User: What does this nanobody look like against its target, a bacterial cytoplasmic protein?

Target: MHNKTYLEKVNRCGCFHCLEIFSPDEIFEWIDNEDTALCPYCGIDSVIGESDVLHITEEFLKGMRKRWFSLE

Starting nanobody: QVQLVESGGGLVQPGGSLRLSCAASGFTISPNSINWYRQVPGQGLEWVTSINSRGRTRYADSVKGRFTVSRDNPKSTVSLQMNSLKPEDTGVYYCMAVVIEDRLEYHWGQGTQVTVSS

Predicted structure:
Amino acid sequence: MHNKTYLEKVNRCGCFHCLEIFSPDEIFEWIDNEDTALCPYCGIDSVIGESDVLHITEEFLKGMRKRWFSLE
Amino acid sequence: QVQLVESGGGLVQPGGSLRLSCAASGFTISPNSINWYRQVPGQGLEWVTSINSRGRTRYADSVKGRFTVSRDNPKSTVSLQMNSLKPEDTGVYYCMAVVIEDRLEYHWGQGTQVTVSS
């Protein structure tokens, strides 16, 4: 199923590019037939949803940023 | 035809200010966001700030309170005001535009040098 259906059900989203943590309700742009959310702040396709097994913290997002973007 | 050009870099003393501009041309659709990055000598690329199509901004912790990004949509420019500059801010500053066409496209400028030194 499309990622939009999933993300609209999570409590929180995080961006692992600009590190903002936000509600899925703030997402206003989607690409790839609603499979991919764009961060409502920086516009990058780096949005991840919180789940029962994945808790979003600033430290977690920084780790993902370094891994995916090689950014300091 | 799509082009981003940074300007406004230079040499400044610690505590000084500089204003960078990112001029966009040749875009048929306005960029969804503009991001600034810097390349510090001997280190990797660092994200500095973002401004989206709705004017929302984000800043890296290292520049928060000192840098301000703003957009002039009629002129297709984004400005980065840099105050209270430190030697650590030395580097090449790049703007990058995110554009949504059929897919997400990234367009980079050539960079402008900022040097903060006594």
């Amino acid at each position: 199923m499309h990622n939009k259906t999933y993300l609209e059900k999570v409590n929180r989203c995080g961006c692992f590019h600009c590190l903002e943590i936000f509600s899925p309700d703030e997402i206003f742009e989607w690409i790839d037939n609603e499979d991919t959310a764009l961060c409502p702040y920086c516009g990058i396709d780096s949005v991840i949803g919180e789940s029962d097994v994945l808790h979003i913290t600033e430290e977690f997002l920084k780790g993902m940023r370094k891994r995916w973007f090689s950014l300091e | 035809q799509v082009q981003l050009v940074e300007s406004g870099g230079g040499l400044v003393q610690p505590g000084g200010s500089l204003r960078l501009s990112c001029a966009a041309s040749g875009f048929t659709i306005s960029p969804n966001s503009i991001n600034w990055y810097r390349q510090v000598p001997g280190q990797g690329l660092e994200w500095v700030t973002s401004i989206n199509s709705r004017g929302r901004t984000r800043y890296a912790d290292s520049v928060k309170g000192r840098f301000t990004v703003s957009r002039d949509n009629p002129k297709s420019t984004v400005s980065l005001q840099m105050n209270s500059l430190k030697p650590e801010d030395t580097g090449v500053y790049y703007c990058m535009a995110v554009v949504i066409e059929d897919r997400l496209e990234y367009h980079w400028g050539q960079g402008t040098q900022v040097t903060v030194s006594s």

Expert: Numbering sequentially along each chain, the binder's CDR2 lies against target Tyr41 and Cys42, with arginines reaching Glu20 and Glu26. CDR3 covers target Ile31 and Leu38, while the framework meets His17, Cys18 and Leu71. All structures and outcomes here come from a structural model and, though plausible, are untested.

User: In the binder's CDR2, what about serine 50 to threonine with serine 53 to asparagine?

Expert: Ser50 rests on target Cys42, and Ser53 grazes Phe28. Predicted affinity is much lower, with no reliable pose. Threonine's extra methyl may crowd Cys42, though either swap could be responsible.

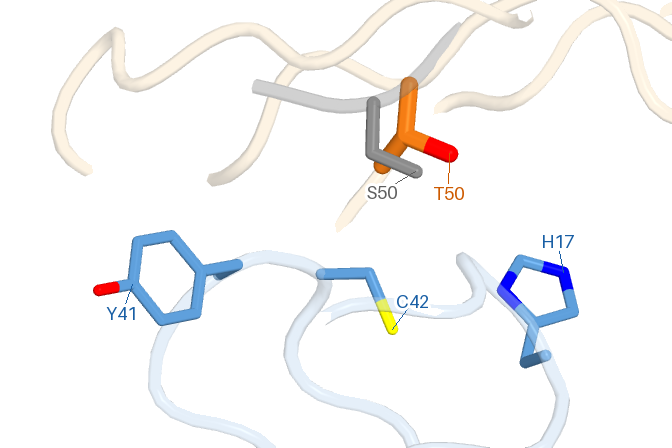
Serine 50 to threonine near His17, Tyr41 and Cys42, with the old side chain gray, the new orange and target residues blue. Throughout, dashed lines are the polar contacts of just the one model drawn; the text goes by what most predictions agree on, which may be fewer bonds.

User: Arginine 54 to serine and arginine 58 to leucine?

Expert: Both are in CDR2. Arg54 leans on target Phe28; Arg58 salt-bridges Glu20, hydrogen-bonds to Cys18's backbone and lies against Tyr41. The mutant is far less likely to bind, by the model, and finds no convincing placement. Losing two positive charges beside an acidic surface may hurt.

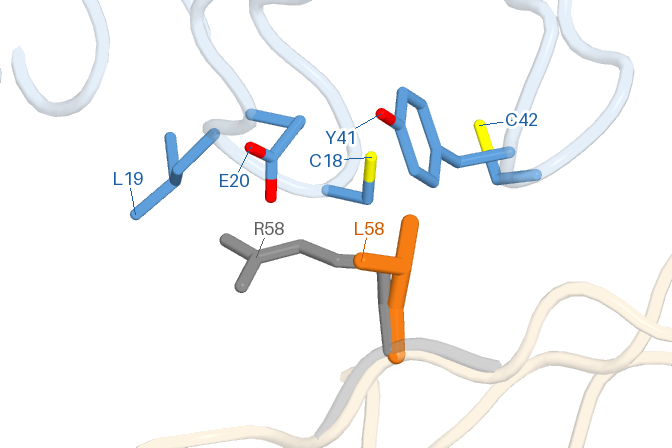
Arginine 58 to leucine, overlaid on the earlier pose, near target Cys18, Glu20 and Tyr41.

User: Arginine 58 to lysine, plus isoleucine 100 to leucine?

Expert: Arg58 has those same partners, and CDR3's Ile100 touches target Leu38. This pair is inferior by the score. Lys58 keeps the salt bridge but loses Tyr41 and the backbone hydrogen bond, while Leu100 shifts to Ile31. Either change could loosen the fit.

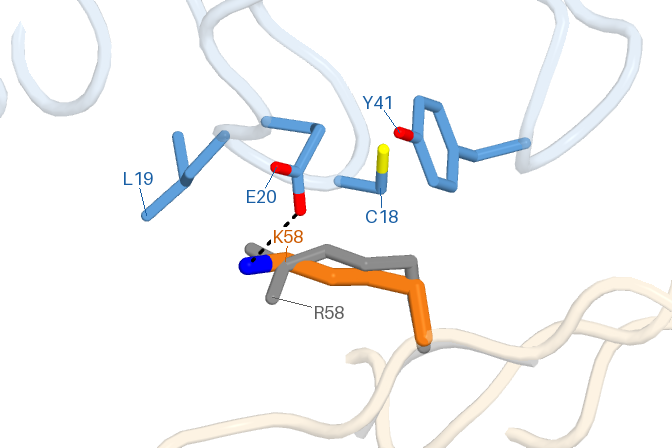
Arginine 58 to lysine beside target Cys18, Glu20 and Tyr41.

User: Asparagine 52 to serine and isoleucine 100 to histidine?

Expert: CDR2's Asn52 hydrogen-bonds to target Pro40's backbone and touches Tyr41; Ile100 sits on Leu38. Predicted affinity is higher, making this the incumbent. Ser52 keeps both contacts, and new hydrogen bonds reach Tyr41's backbone from binder positions 50 and 52. His100 spans Ile31 and Leu38 and bonds to Glu29. These gains apparently outweigh hydrogen bonds lost by binder Asn32 and Ser33.

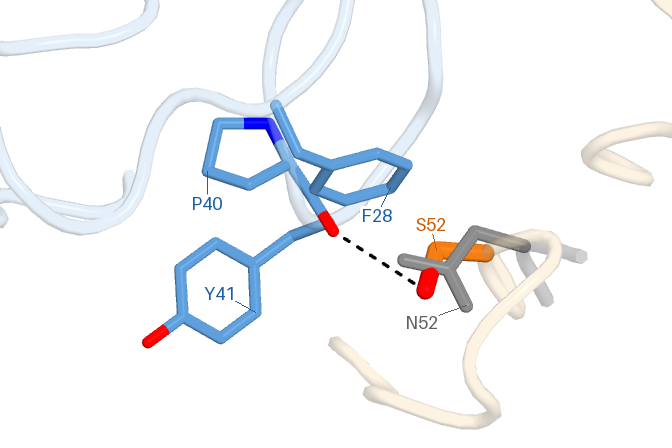
Asparagine 52 to serine beside target Phe28, Pro40 and Tyr41.

User: Isoleucine 51 to leucine with tyrosine 106 to tryptophan?

Expert: CDR2's Ile51 only brushes target Tyr41, and CDR3's Tyr106 now rests on Ile44. The mutant is superior by the score and becomes the incumbent. Leu51 stays marginal and binder Ser50 loses its bond to Tyr41, but Trp106 reaches both Ile44 and Phe69. The larger ring plausibly buries more hydrophobic surface, though its effect isn't isolated.

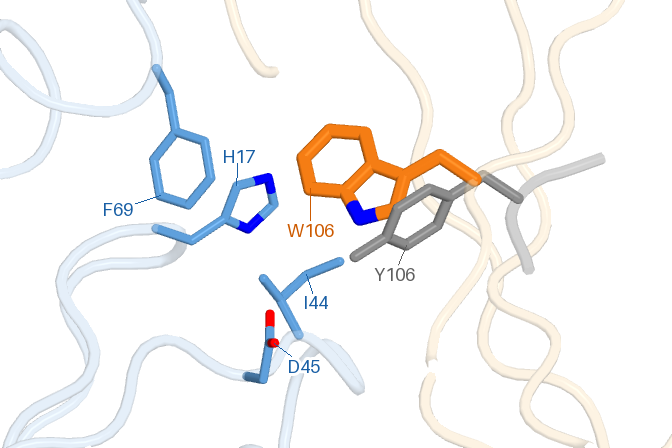
Tyrosine 106 to tryptophan near target Ile44, Asp45 and Phe69.

User: Serine 33 to glycine and arginine 58 to phenylalanine?

Expert: CDR1's Ser33 skims target Cys42 and Gly43; Arg58 holds Cys18, Glu20 and Tyr41. Binding is far less likely, by the model, and no dependable pose emerges. Phenylalanine cannot hydrogen-bond to Glu20, and glycine may slacken CDR1.

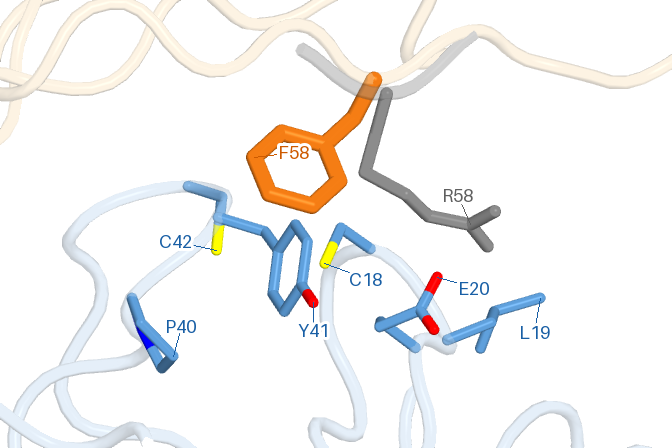
Arginine 58 to phenylalanine, overlaid on the earlier pose, near target Cys18, Glu20 and Tyr41.

User: Serine 53 to tyrosine and glutamate 101 to tyrosine?

Expert: Ser53 lightly touches target Phe28 and Glu29, while CDR3's Glu101 has no lasting partner. Predicted affinity is lower. Neither tyrosine settles on the target. Binder Asn32 and Ser33 gain backbone hydrogen bonds, but Asn35 loses its bond to Cys42 and Ser52 its bond to Pro40, suggesting an unhelpful shift.

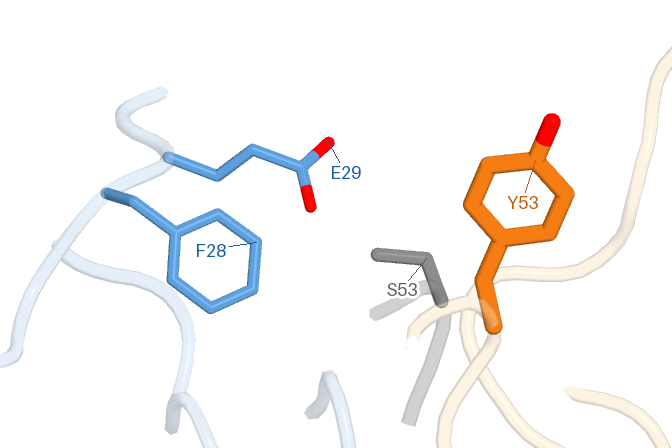
Serine 53 to tyrosine near target Phe28 and Glu29.

User: Arginine 58 to histidine with valine 98 to histidine?

Expert: Arg58 pairs with target Glu20, and CDR3's Val98 sits just off Cys42, Gly43 and Ile44. By the score this is far inferior, and its placement is uncertain. A ring may fit poorly at either site.

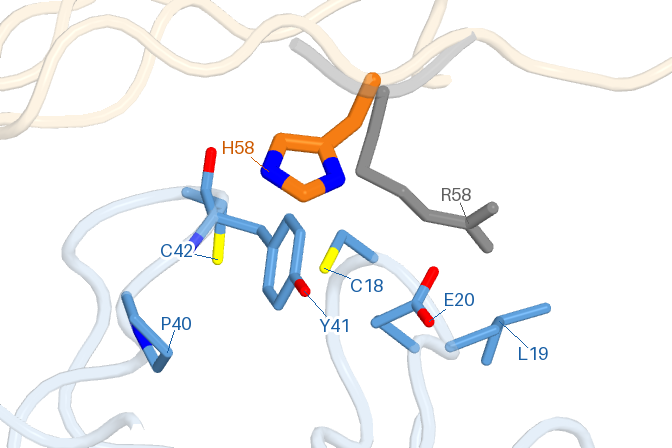
Arginine 58 to histidine, overlaid on the earlier pose, near target Cys18, Glu20 and Tyr41.

User: Serine 33 to isoleucine and valine 98 to isoleucine?

Expert: Both old residues graze target Cys42 and Gly43. Predicted affinity is much lower, without a trustworthy pose. Light contact need not mean spare room, and the added bulk may crowd this loop.

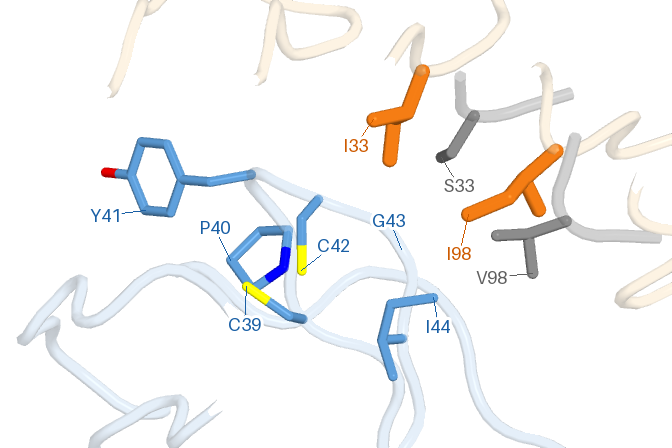
Serine 33 and valine 98, each to isoleucine, beside target Cys42, Gly43 and Ile44.

User: Serine 33 to isoleucine with serine 52 to glutamine?

Expert: Ser33 borders target Cys42, and Ser52 bonds to Pro40's backbone. The model makes binding far less likely and cannot settle on a pose. Isoleucine 33 is again suspect, but glutamine may also be too long for that close bond.

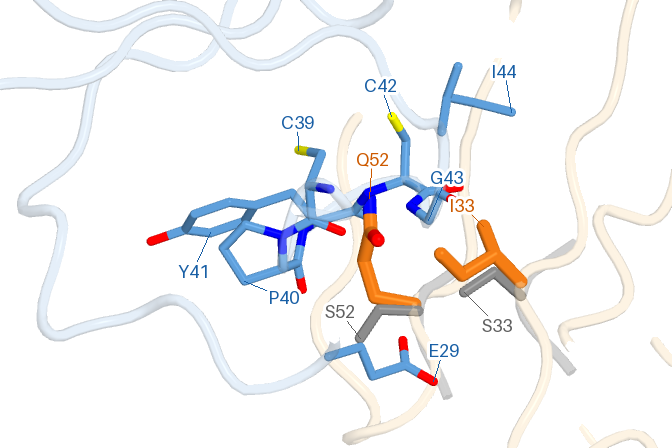
Serine 52 to glutamine and serine 33 to isoleucine, overlaid on the earlier pose, along target Pro40 to Gly43.

User: Serine 33 to aspartate and arginine 58 to tyrosine?

Expert: Ser33 lies near target Gly43, and Arg58 bridges to Glu20. The mutant is far inferior by the score, with no clear docking. Aspartate may repel nearby backbone carbonyls, and tyrosine may be too bulky.

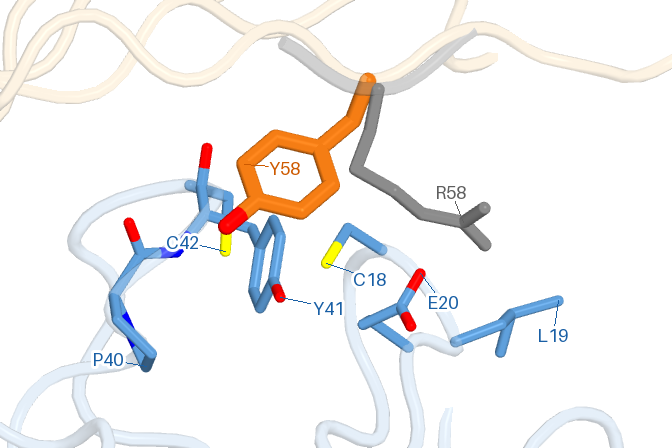
Arginine 58 to tyrosine, overlaid on the earlier pose, near target Cys18, Glu20 and Tyr41.

User: Serine 33 to alanine and arginine 58 to serine?

Expert: Ser33 skims target Cys42 and Gly43, while Arg58 engages Cys18, Glu20 and Tyr41. This mutant is more likely to bind, by the model, and takes over as incumbent. Ala33 stays in light contact. Ser58 touches all three of arginine's partners and hydrogen-bonds to Glu20, so the salt bridge appears dispensable. Binder Val98 now meets Ile44, perhaps because smaller side chains allow closer seating.

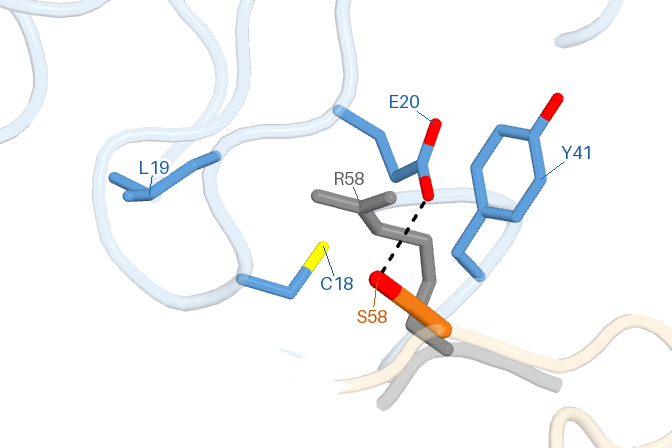
Arginine 58 to serine beside target Cys18, Glu20 and Tyr41.

User: Asparagine 35 to leucine with arginine 54 to glycine?

Expert: CDR1's Asn35 hydrogen-bonds to target Cys42's backbone, and Arg54 leans on Phe28. Predicted affinity is much lower. The binder adopts a different pose, with Leu35 on target Val53 and Leu54, and Gly54 lacking a stable contact. Removing both anchors probably releases the original site.

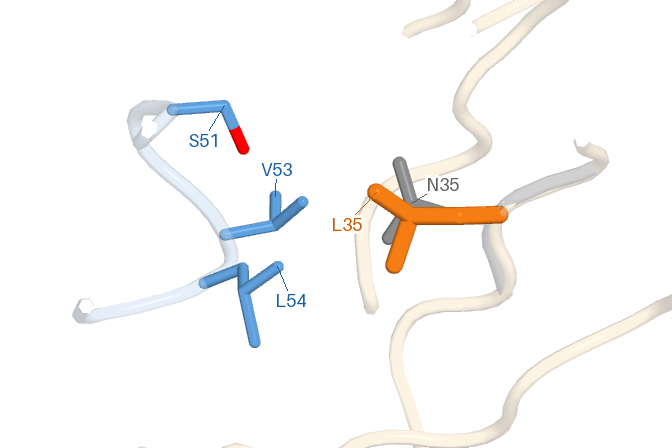
Asparagine 35 to leucine, with the old binder overlaid on the new pose, near target Ser51, Val53 and Leu54.

User: Serine 50 to arginine and serine 53 to asparagine?

Expert: Ser50 sits against target Cys42, and Ser53 brushes Phe28 and Glu29. The score puts this far below the incumbent, and no credible pose appears. Arginine probably lacks room, although Asn53 could contribute.

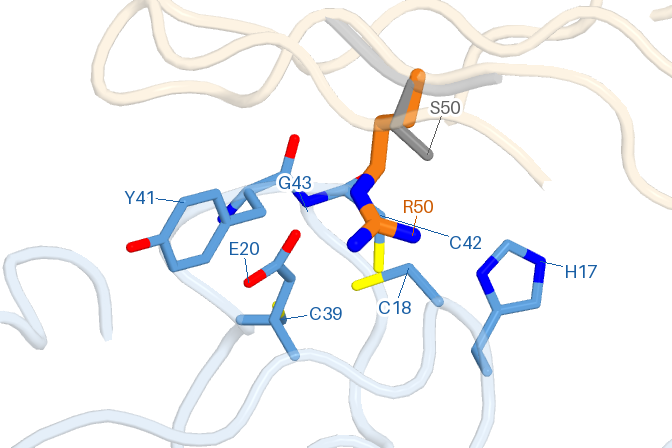
Serine 50 to arginine, overlaid on the earlier pose, near target His17, Tyr41 and Cys42.

User: Serine 53 to aspartate and arginine 54 to valine?

Expert: Ser53 is near target Glu29, and Arg54 covers Phe28. By the model, binding is far less likely, with the pose unresolved. Aspartate may repel Glu29, and valine may fall short of Phe28.

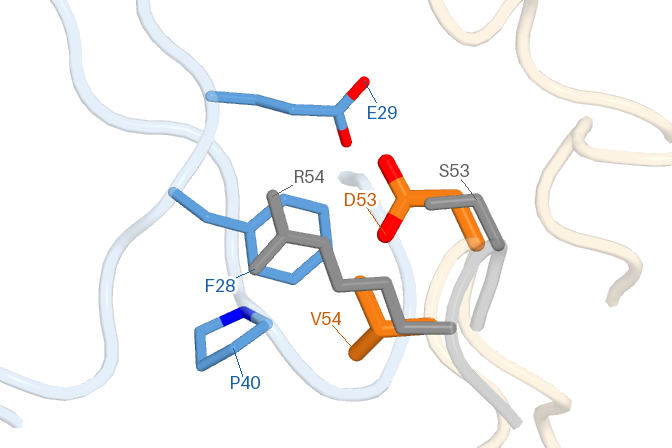
Serine 53 to aspartate and arginine 54 to valine, overlaid on the earlier pose, near target Phe28, Glu29 and Pro40.

User: Asparagine 35 to isoleucine with serine 50 to tyrosine?

Expert: Both old residues contact target Cys42, Asn35 through a hydrogen bond. Predicted affinity is much lower, and no firm pose results. Isoleucine's side chain cannot make that bond, and tyrosine likely overfills the space.

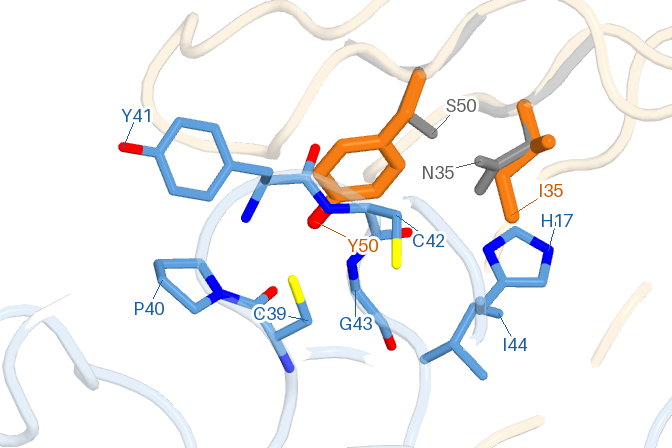
Serine 50 to tyrosine and asparagine 35 to isoleucine, overlaid on the earlier pose, near target His17, Tyr41 and Cys42.

User: Which design is best overall?

Expert: The incumbent carrying Ala33, Leu51, Ser52, Ser58, His100 and Trp106. It is far superior to the start by the score, with a confidently modelled interface.

Final nanobody: QVQLVESGGGLVQPGGSLRLSCAASGFTISPNAINWYRQVPGQGLEWVTSLSSRGRTSYADSVKGRFTVSRDNPKSTVSLQMNSLKPEDTGVYYCMAVVHEDRLEWHWGQGTQVTVSS

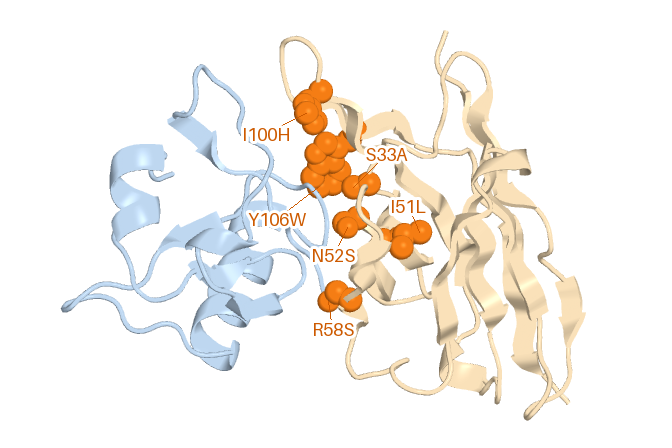
The final complex, target pale blue and binder pale orange, with side chains that differ from the start as orange spheres.

User: What does this target want from a binder?

Expert: The predictions favor compact side chains around the target's Pro40 to Gly43 loop: binder Asn35 and Ser52 to hydrogen-bond to its backbone, with small Ala33 and Ser50 alongside. Ser58 suits target Glu20, while Arg54 covers Phe28 and Arg56 pairs with Glu26.

In CDR3 they favor larger residues: His100 between target Glu29, Ile31 and Leu38, Leu104 on Leu38 and Ile44, and Trp106 across Ile44 and Phe69. Framework Tyr37, Leu45 and Trp47 hold the target's His17, Cys18 and Leu71, though no swap tests them.

They disfavor bulk at binder positions 33, 50 and 53, rings at 58, hydrophobic replacements for Asn35, and loss of Arg54. Since every swap comes paired with another, these individual preferences remain inferences.